The target is a Cupin type-2 domain-containing protein from Eubacteriales: MEKINVNDITEIMKRKALFTEGTMDSGILFYEPGETMTPHKHSNLDEIFYVISGKGIITIDGKDISIKEKDVMLSPHDESHGFTNDGDEKLVILQIKNTFVK

The starting binder is a nanobody (VHH), numbered sequentially along its chain: QVQLQESGGGLVQAGGSLRLSCAASERTLSRAWFGWFRQGPGKEREFAAAIYWRTGGAYYADSVKGRFTISRDNDKNTVYLQMNSLKPDDTAVYYCAATGGGGFVSARNPESYTYWGQGTQVTVSS

Predicted complex (target, then binder):
């Protein structure tokens, strides 16, 4: 069993890798105010995002949707997604990916 | 291709105000950050303010927070920088910029910006 508390992550970084087991991968995404990951998609994996803290925008297939603490999102393969922190607080997101063979 | 043209610079006394404008040539930047950067005499270019075009979310450097306001007008495809309570240290060439590439973008980082205006001089006299 491996465990980490996100509040114990003190490094200044964009993504902290957490756990990888088989086809499953996880990490924590950090967006400071004014940061964007432009939309991108994957043909071979699905993703779940959980907003740990903060708020911002997820861009899904050309639509901007507000996100906030405790929002849970599924981004399946072939769906474009990106994140923007257009606010004044840090946005922290759990990312879980599952890779598959079609 | 986006072209950016700044205007509204000039000479102003300390404590005064100026409004800068940045006109964009095309409406291809709906998911872009627009930023104002400035370069004072003998200094490197530094971040002042940025706005996320689609939502109007704004972000400021600590040195201008509370004195400068960034805004945009969708119909005119224009970004504004309202500068109040100006100080001699605000003297600089002010550049408008817009992001345009893919990947990770930081609105405070000039390397994230693809399109740049030619700059407009702001001089604040004591």
């Amino acid at each position: 069993m491996e465990k980490i508390n996100v509040n114990d992550i003190t490094e200044i970084m964009k993504r902290k890798a957490l756990f990888t087991e088989g086809t499953m991968d996880s990490g924590i995404l950090f967006y400071e105010p004014g940061e964007t990951m432009t939309p991108h998609k994957h043909s071979n994996l699905d993703e779940i995002f959980y907003v740990i803290s903060g708020k911002g925008i997820i861009t899904i297939d050309g639509k901007d949707i507000s996100i906030k603490e405790k929002d849970v999102m599924l981004s399946p393969h072939d769906e474009s997604h990106g994140f923007t922190n257009d606010g004044d607080e840090k946005l922290v997101i759990l990312q879980i990916k599952n890779t598959f063979v079609k | 291709q986006v072209q950016l043209q700044e205007s509204g610079g000039g000479l102003v006394q300390a404590g005064g105000s100026l409004r800068l404008s940045c006109a964009a040539s095309e409406r291809t930047l709906s998911r872009a950050w627009f930023g104002w950067f400035r370069q004072g005499p003998g200094k490197e270019r530094e971040f002042a303010a940025a706005i996320y075009w689609r939502t109007g979310g704004a972000y400021y450097a600590d040195s201008v927070k509370g004195r400068f306001t960034i805004s945009r007008d969708n119909d005119k495809n224009t970004v504004y920088l309202q500068m109040n309570s100006l100080k001699p240290d605000d003297t600089a060439v002010y550049y408008c910029a817009a992001t345009g590439g893919g990947g990770f973008v930081s609105a405070r980082n000039p390397e994230s910006y693809t399109y740049w205006g030619q700059g407009t001089q702001v001089t604040v006299s004591s």

All structures and outcomes here are computed predictions, not measurements.

Is the W33N+G57D variant a weaker or stronger predicted partner than the starting design, our first template? Much weaker, it appears. Trp33 in CDR1 lies against the target's Gly34, Thr84 and Asp86 and hydrogen bonds to Thr36. Asparagine offers far less surface, and the new Asp57 in CDR2 may repel the target's Asp86. The variant has no reliable pose, so these explanations are inferences.

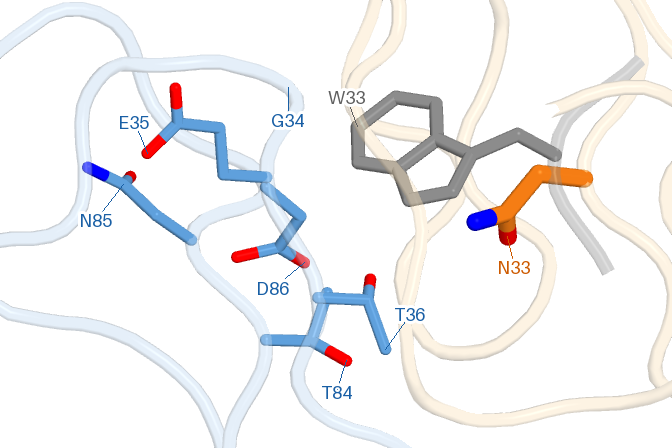
W33N, with the variant laid onto the template's pose, shows the old side chain in gray, the new in orange and target residues including Gly34, Thr36 and Asp86 in blue. Each close-up shows one of several predicted models, with close polar atoms joined by dashes; the discussion ignores those that don't recur across predictions.

If we introduced Y52M+G101R+G103A, should we expect the binder to improve? No, expect a steep decline. Tyr52 in CDR2 rests on the target's Thr84 and Asp86. In CDR3, Gly101 only grazes the target's Thr38, while Gly103 hydrogen bonds to it through the backbone. Losing the ring or restricting the flexible glycines could explain why no convincing complex emerges.

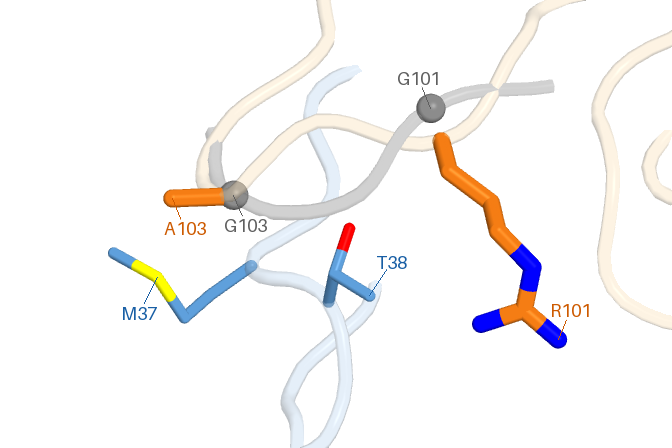
G103A and G101R are shown with the target's Met37 and Thr38.

Could you check whether Y52R+S106R gives the target a stronger partner than the template? No, a far weaker one is predicted. Arginine might seem to suit the acidic target residues nearby, Asp86 by position 52 and Glu35 by position 106, but the model cannot place this variant with confidence. Charge may be a poor substitute for the packing of Tyr52.

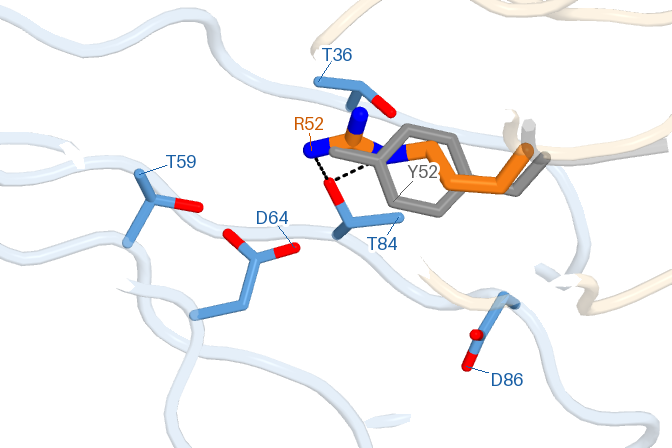
Y52R is shown with the target's Asp64, Thr84 and Asp86.

Quick sanity check on G57R+G103V+S106P: predicted gain, loss, or wash? A large loss. The binder's Gly57 and Ser106 make only glancing contact, but Gly103 pairs its backbone with the target's Thr38. Branched valine and rigid proline could both distort CDR3, though without a dependable pose the blame cannot be assigned.

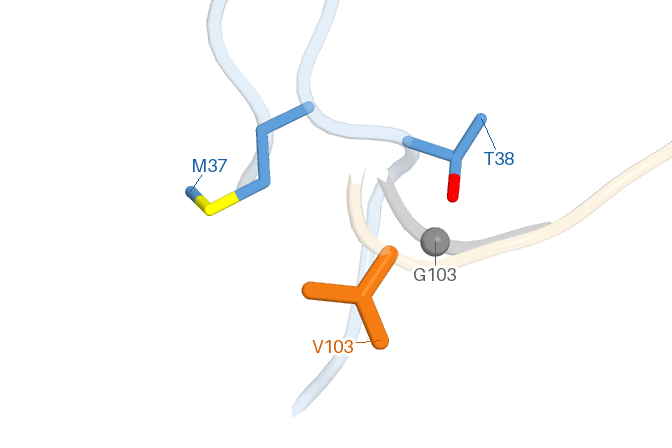
G103V is shown with the target's Met37 and Thr38.

Does T55H+F104Q+V105H make a weaker or stronger partner in the prediction? Far weaker. The binder's Phe104 nestles against the target's Lys14, Tyr31, Glu35 and Met37, a broad contact that polar glutamine probably cannot match. The variant also replaces Thr55, which hydrogen bonds to the target's Asp86, and Val105, whose backbone pairs with Thr36. Its binding mode is unresolved.

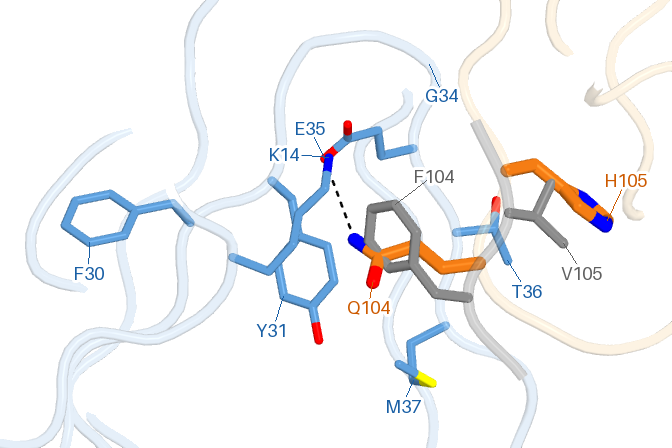
F104Q and V105H are shown with the target's Lys14, Tyr31, Thr36 and Met37.

Should we expect W33Y+G103S to improve the binder? No, expect a sharp decline. Both substitutions look modest, yet no credible pose results. Tyrosine may not reproduce the fit of Trp33 or its hydrogen bond to the target's Thr36, and even serine may disturb the backbone at position 103.

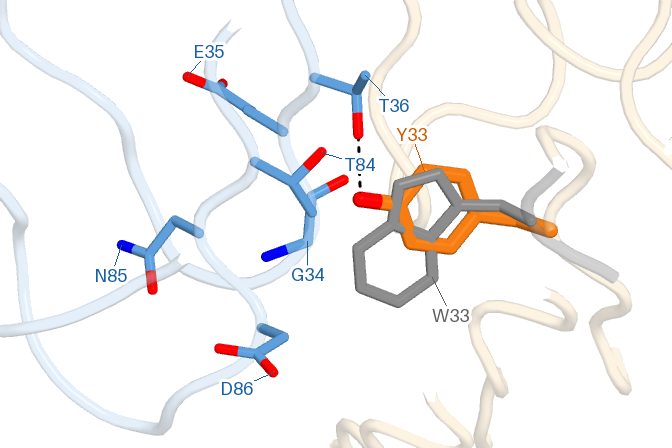
W33Y is shown with the target's Gly34, Thr36, Thr84 and Asp86.

Would A58S+V105I give the target a stronger partner than the template does? Yes, a stronger one is predicted. Ile105 keeps the backbone hydrogen bond to the target's Thr36 while adding a little hydrophobic bulk. Ser58 only brushes the target's Asp86 and Gly87, and the binder's Trp33 gains contact with Asn85. These small shifts do not show which substitution helps. Both enter the template.

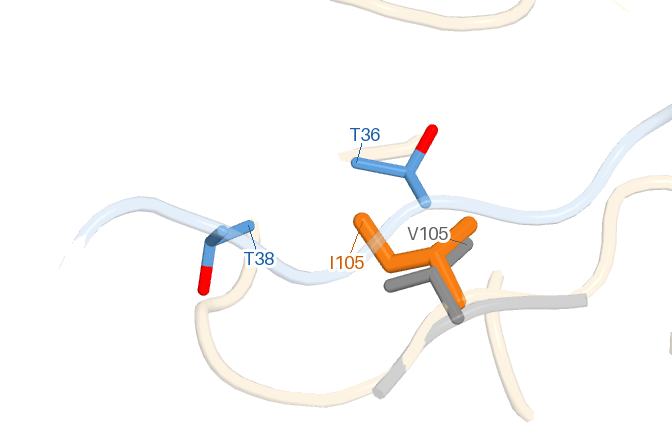
V105I is shown with the target's Thr36 and Thr38.

What is the forecast for T55R+S106G: gain, loss, or wash? A heavy loss. Thr55 sits against the target's Ile57 and hydrogen bonds to Asp86, while Ser106 lightly touches Gly34 and Glu35. Glycine might loosen CDR3 between two residues that make backbone bonds to the target, but the model finds no trustworthy pose, and the two effects cannot be separated.

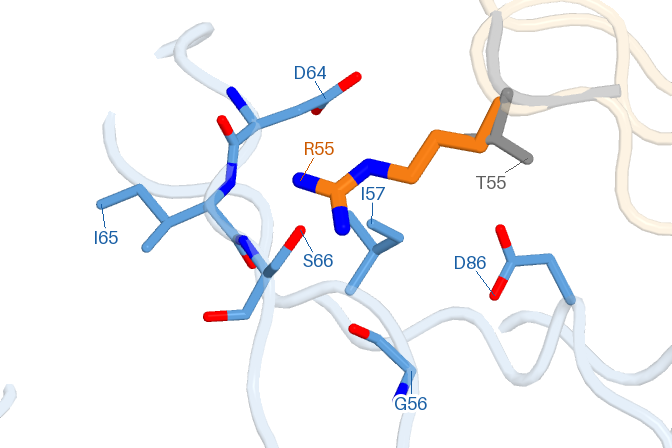
T55R is shown with the target's Ile57, Ser66 and Asp86, the variant laid onto the template's pose.

Is T55D+Y59E+S106Y predicted to be a weaker or stronger partner? Much weaker. It puts two negative charges into CDR2, which faces the target's Asp64 and Asp86, so repulsion is a plausible cause. It also removes the Tyr59 ring from the target's Pro33 and adds bulk at position 106. No well-defined complex is predicted.

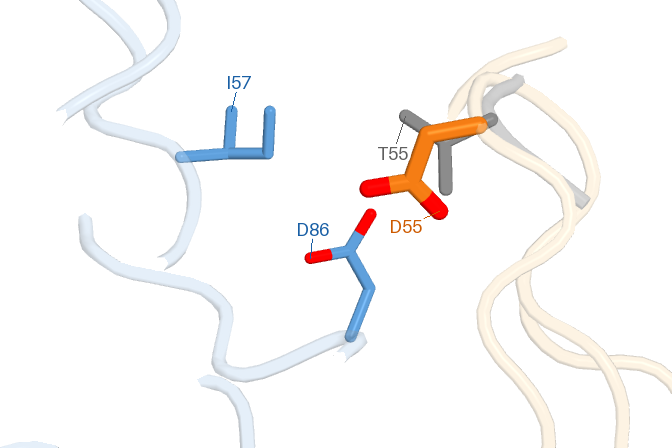
T55D is shown with the target's Ile57 and Asp86, the variant laid onto the template's pose.

If we made Y52R+F104W, should we expect an improvement? No, expect a major decline, with no reliable placement on the target. Tryptophan keeps position 104 aromatic but may be too large for the site beside the target's Tyr31 and Met37. Y52R has already appeared in a poor variant, however, and could account for the loss alone.

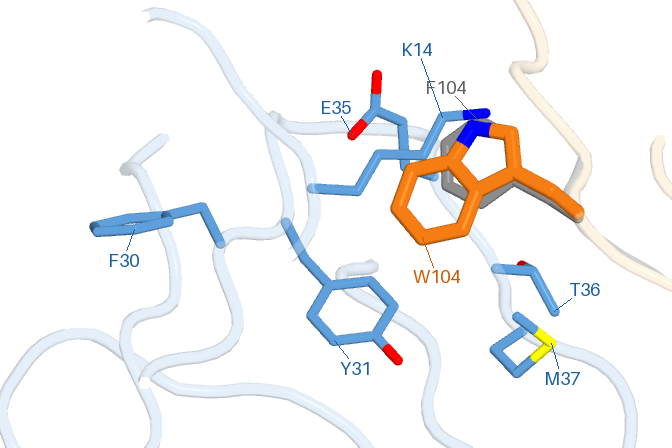
F104W is shown with the target's Lys14, Tyr31, Glu35 and Met37.

Can you tell me whether R31T+A107P gives the target a stronger partner? No, a weaker one is predicted. Thr31 gives up the salt bridge from Arg31 to the target's Asp64 and its hydrogen bond to the Gly62 backbone, although the binder's Tyr52 now bonds to Asp64. Pro107 still rests on the target's Gly34 but loses the backbone hydrogen bond of Ala107, as expected for a residue with no amide hydrogen. Either loss could matter.

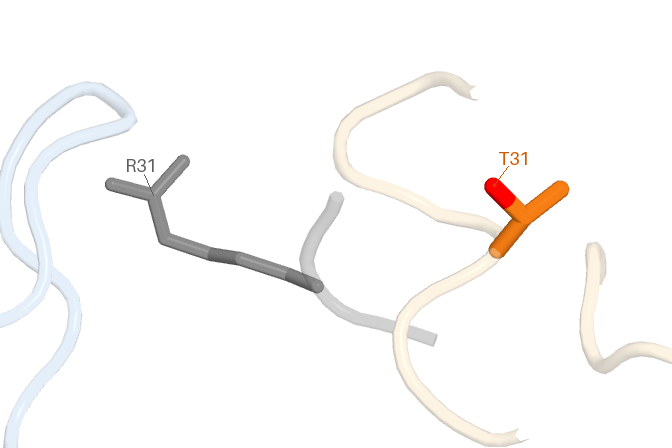
R31T is shown with the old binder laid onto the new pose and no target residue close enough to draw.

A quick check on G103F+F104V: predicted gain, loss, or wash? A large loss. In effect, the aromatic ring moves one position earlier in CDR3. That may crowd the backbone pairing with the target's Thr38 while leaving valine too short to cover Tyr31 and Met37. The model settles on no convincing pose.

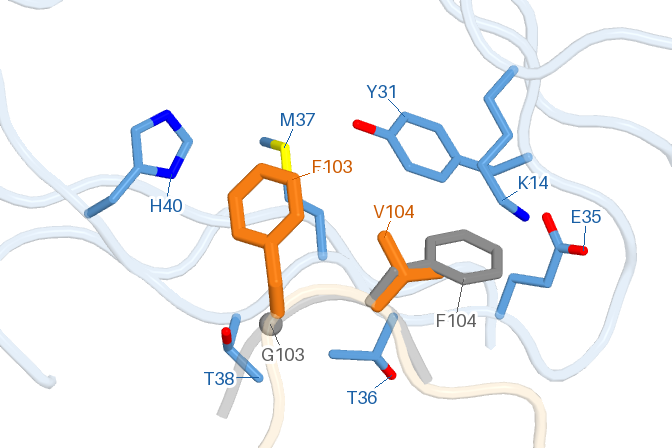
F104V and G103F are shown with the target's Tyr31, Met37 and Thr38.

Is the R31E+W33F+I105Y variant a weaker or stronger partner in the model? Weaker, it appears. Glu31 cannot form a salt bridge with the target's Asp64 and only skims the surface. Phe33 keeps contact with the target's Gly34 and Thr84, but loses Asn85, Asp86 and the hydrogen bond to Thr36. Tyr105 preserves its backbone bond and packs against the target's Thr36 and Thr38, apparently too little to compensate.

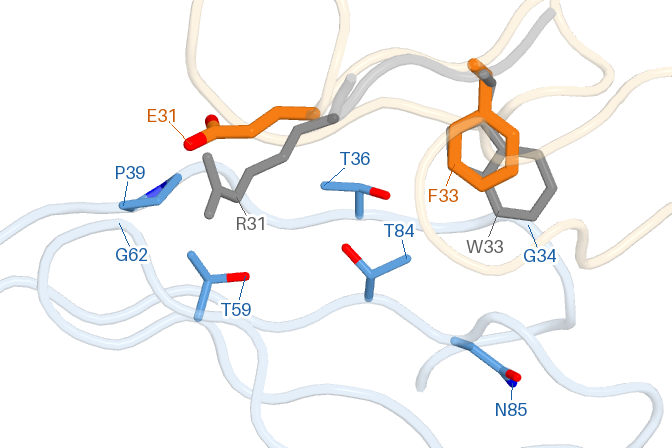
W33F and R31E are shown with the target's Gly34, Thr36, Gly62 and Thr84.

With R31T+G57H, should we expect the binder to improve? Yes, improvement is expected. His57 packs against the target's Asp86, which glycine hardly reached. Thr31 again makes no lasting contact, while the binder's Tyr52 hydrogen bonds to Asp64, Leu29 meets Gly62 and Tyr59 meets Gly34. The Arg31 salt bridge thus looks dispensable, which casts suspicion on Pro107 in the earlier R31T variant. R31T and G57H are carried forward.

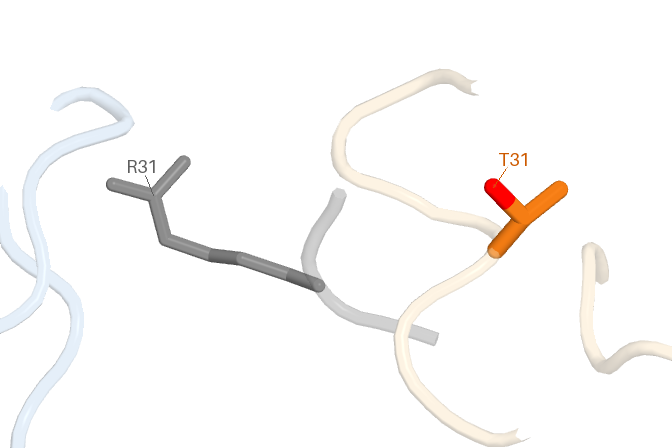
R31T is shown with the old binder laid onto the new pose, with no target residue near enough to appear.

Could you check whether L29R+R54H makes a stronger partner than the template? No, an equivalent one is predicted. Arg29 touches the target's Gly62 just as leucine did. His54 stays against the target's Asp64 but lacks the salt bridge of Arg54, suggesting that this charge pair is not essential either. The template is unchanged.

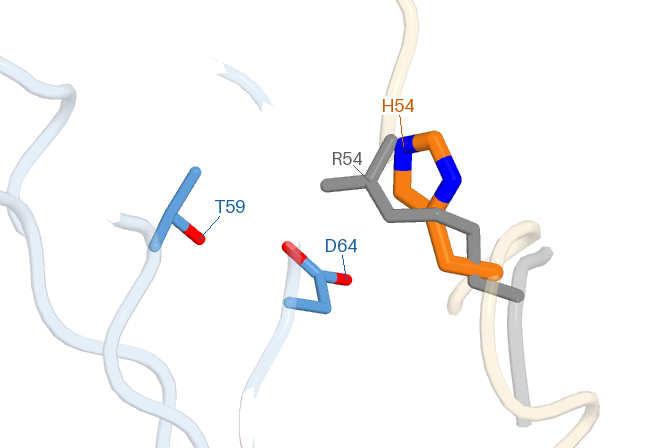
R54H is shown with the target's Thr59 and Asp64.

And R54N+T55I: gain, loss, or wash? A predicted wash. Asn54 replaces the salt bridge to the target's Asp64 with a hydrogen bond. Ile55 trades threonine's hydrogen bond to the target's Asp86 for hydrophobic contact with Ile57. The exchanges may roughly balance, and neither substitution is kept.

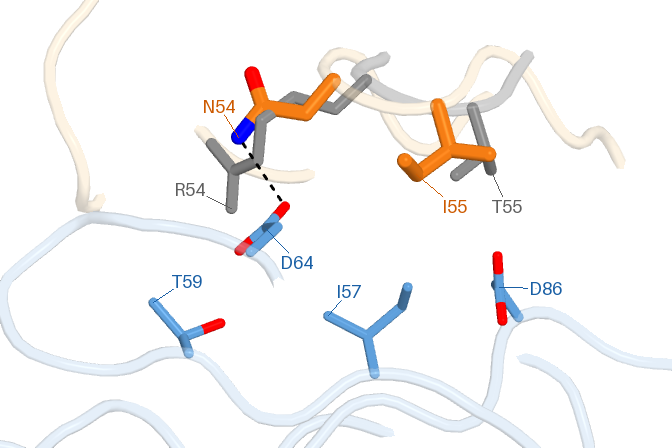
R54N and T55I are shown with the target's Ile57, Asp64 and Asp86.

Does S30N+H57A yield a weaker or stronger predicted partner? Stronger, it appears. Ala57 still packs on the target's Asp86, so a methyl group seems sufficient there. Asn30 just reaches the target's Thr38, where serine had no stable contact. The binder's Thr55 regains contact with Ile57, while Ile105 loses contact with Thr38. The contacts do not clearly explain the gain, and both substitutions join the template.

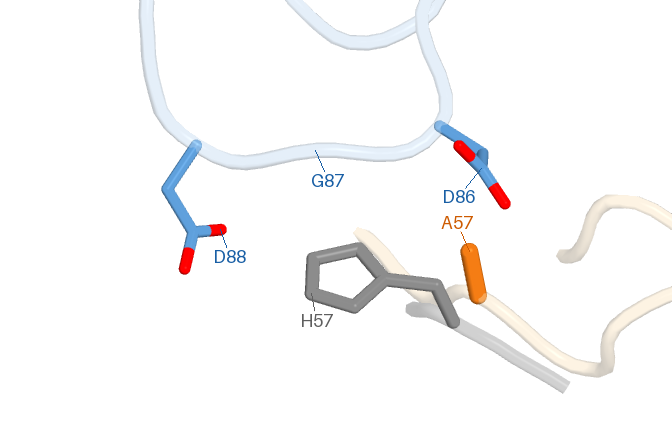
H57A is shown with the target's Asp86, Gly87 and Asp88.

If we introduced Y59S+G102P, should we expect a better binder? No, expect a decline. In the template, Tyr59 lies against the target's Pro33, Gly34 and Asp86 and hydrogen bonds to the backbone of Asn85, Asp86 and Gly87. Short Ser59 keeps none of this, and the binder's Arg108 loses its bond to the Pro33 backbone. Pro102 grazes the target's Thr38 as glycine did, so the missing tyrosine is the likelier cause.

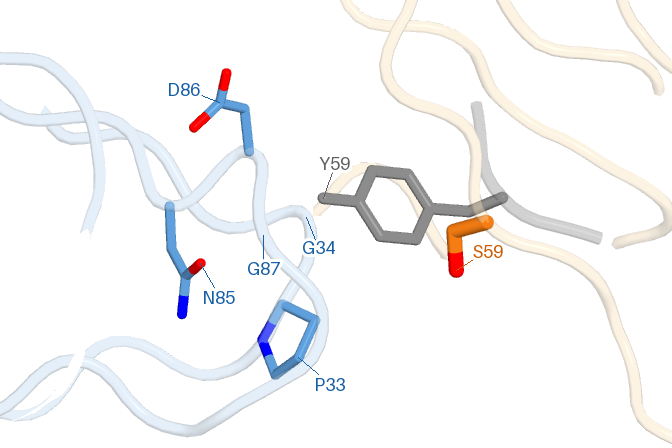
Y59S is shown with the target's Pro33, Gly34, Asn85, Asp86 and Gly87.

Would you check whether Y52F+T55R+S106N gives the target a stronger partner? Yes, a stronger one is predicted. Phe52 loses the hydroxyl that bonded to the target's Asp64, but keeps its ring on Thr84 and adds Ile57. Arg55 lies along the target's Ile57 and hydrogen bonds to Ser66 instead of Asp86. Asn106 packs against the target's Glu35, which serine scarcely touched. No single substitution can take the credit, but Arg55 is evidently compatible here, so the loss with T55R+S106G may reflect Gly106 or that earlier template. All three are kept.

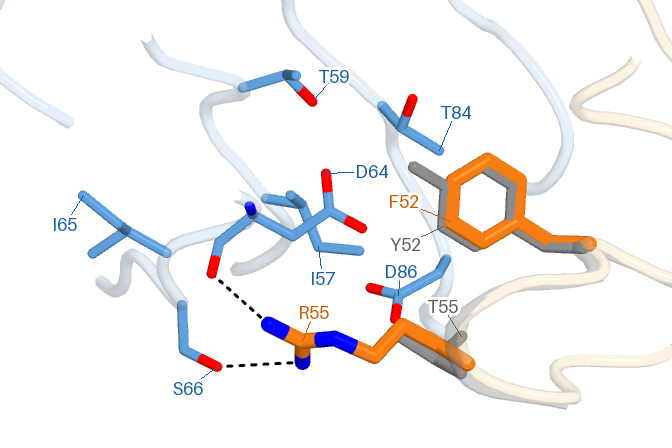
Y52F and T55R are shown with the target's Ile57, Asp64, Ser66 and Thr84.

The best design overall carries S30N+R31T+Y52F+T55R+G57A+A58S+V105I+S106N and is predicted to be a far better partner than the start, with a confidently modelled interface.

Its sequence is: QVQLQESGGGLVQAGGSLRLSCAASERTLNTAWFGWFRQGPGKEREFAAAIFWRRGASYYADSVKGRFTISRDNDKNTVYLQMNSLKPDDTAVYYCAATGGGGFINARNPESYTYWGQGTQVTVSS

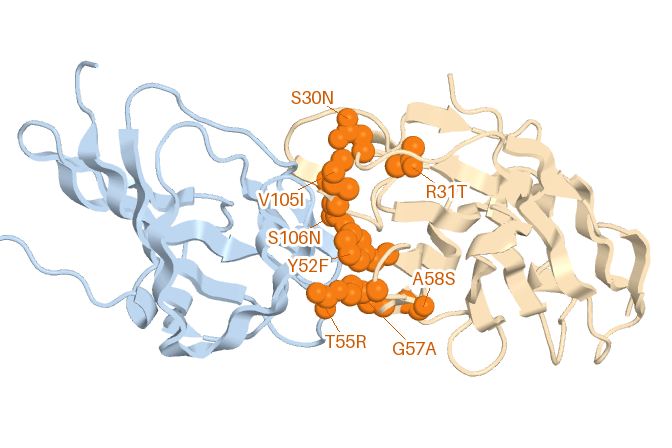
The final complex shows the target in pale blue and the binder in pale orange, with side chains that differ from the start as orange spheres.

What does this target want from a binder? The predictions favor a CDR3 whose backbone pairs with the target's strand at Gly34, Thr36 and Thr38, using the binder's Ala107, Ile105 and Gly103. They favor glycine at 103, phenylalanine at 104 against the target's Tyr31 and Met37, a hydrophobic side chain such as isoleucine at 105, and serine or asparagine at 106.

Outside CDR3, they favor three aromatic residues: Trp33 for packing and its bond to the target's Thr36, phenylalanine or tyrosine at 52 against Thr84, and Tyr59 between Pro33 and the Asn85 to Gly87 stretch. Alanine suffices at the binder's position 57, and arginine at 55 can span the target's Ile57 to reach Ser66. Salt bridges from positions 31 and 54 to the target's Asp64 appear optional.

The predictions argue against any side chain at 103, proline at 107, replacing Trp33, Tyr59 or Phe104, losing the ring at 52, and adding acidic residues to CDR2 near the target's Asp86. Since every variant combines substitutions, these preferences remain inferences from the overall pattern.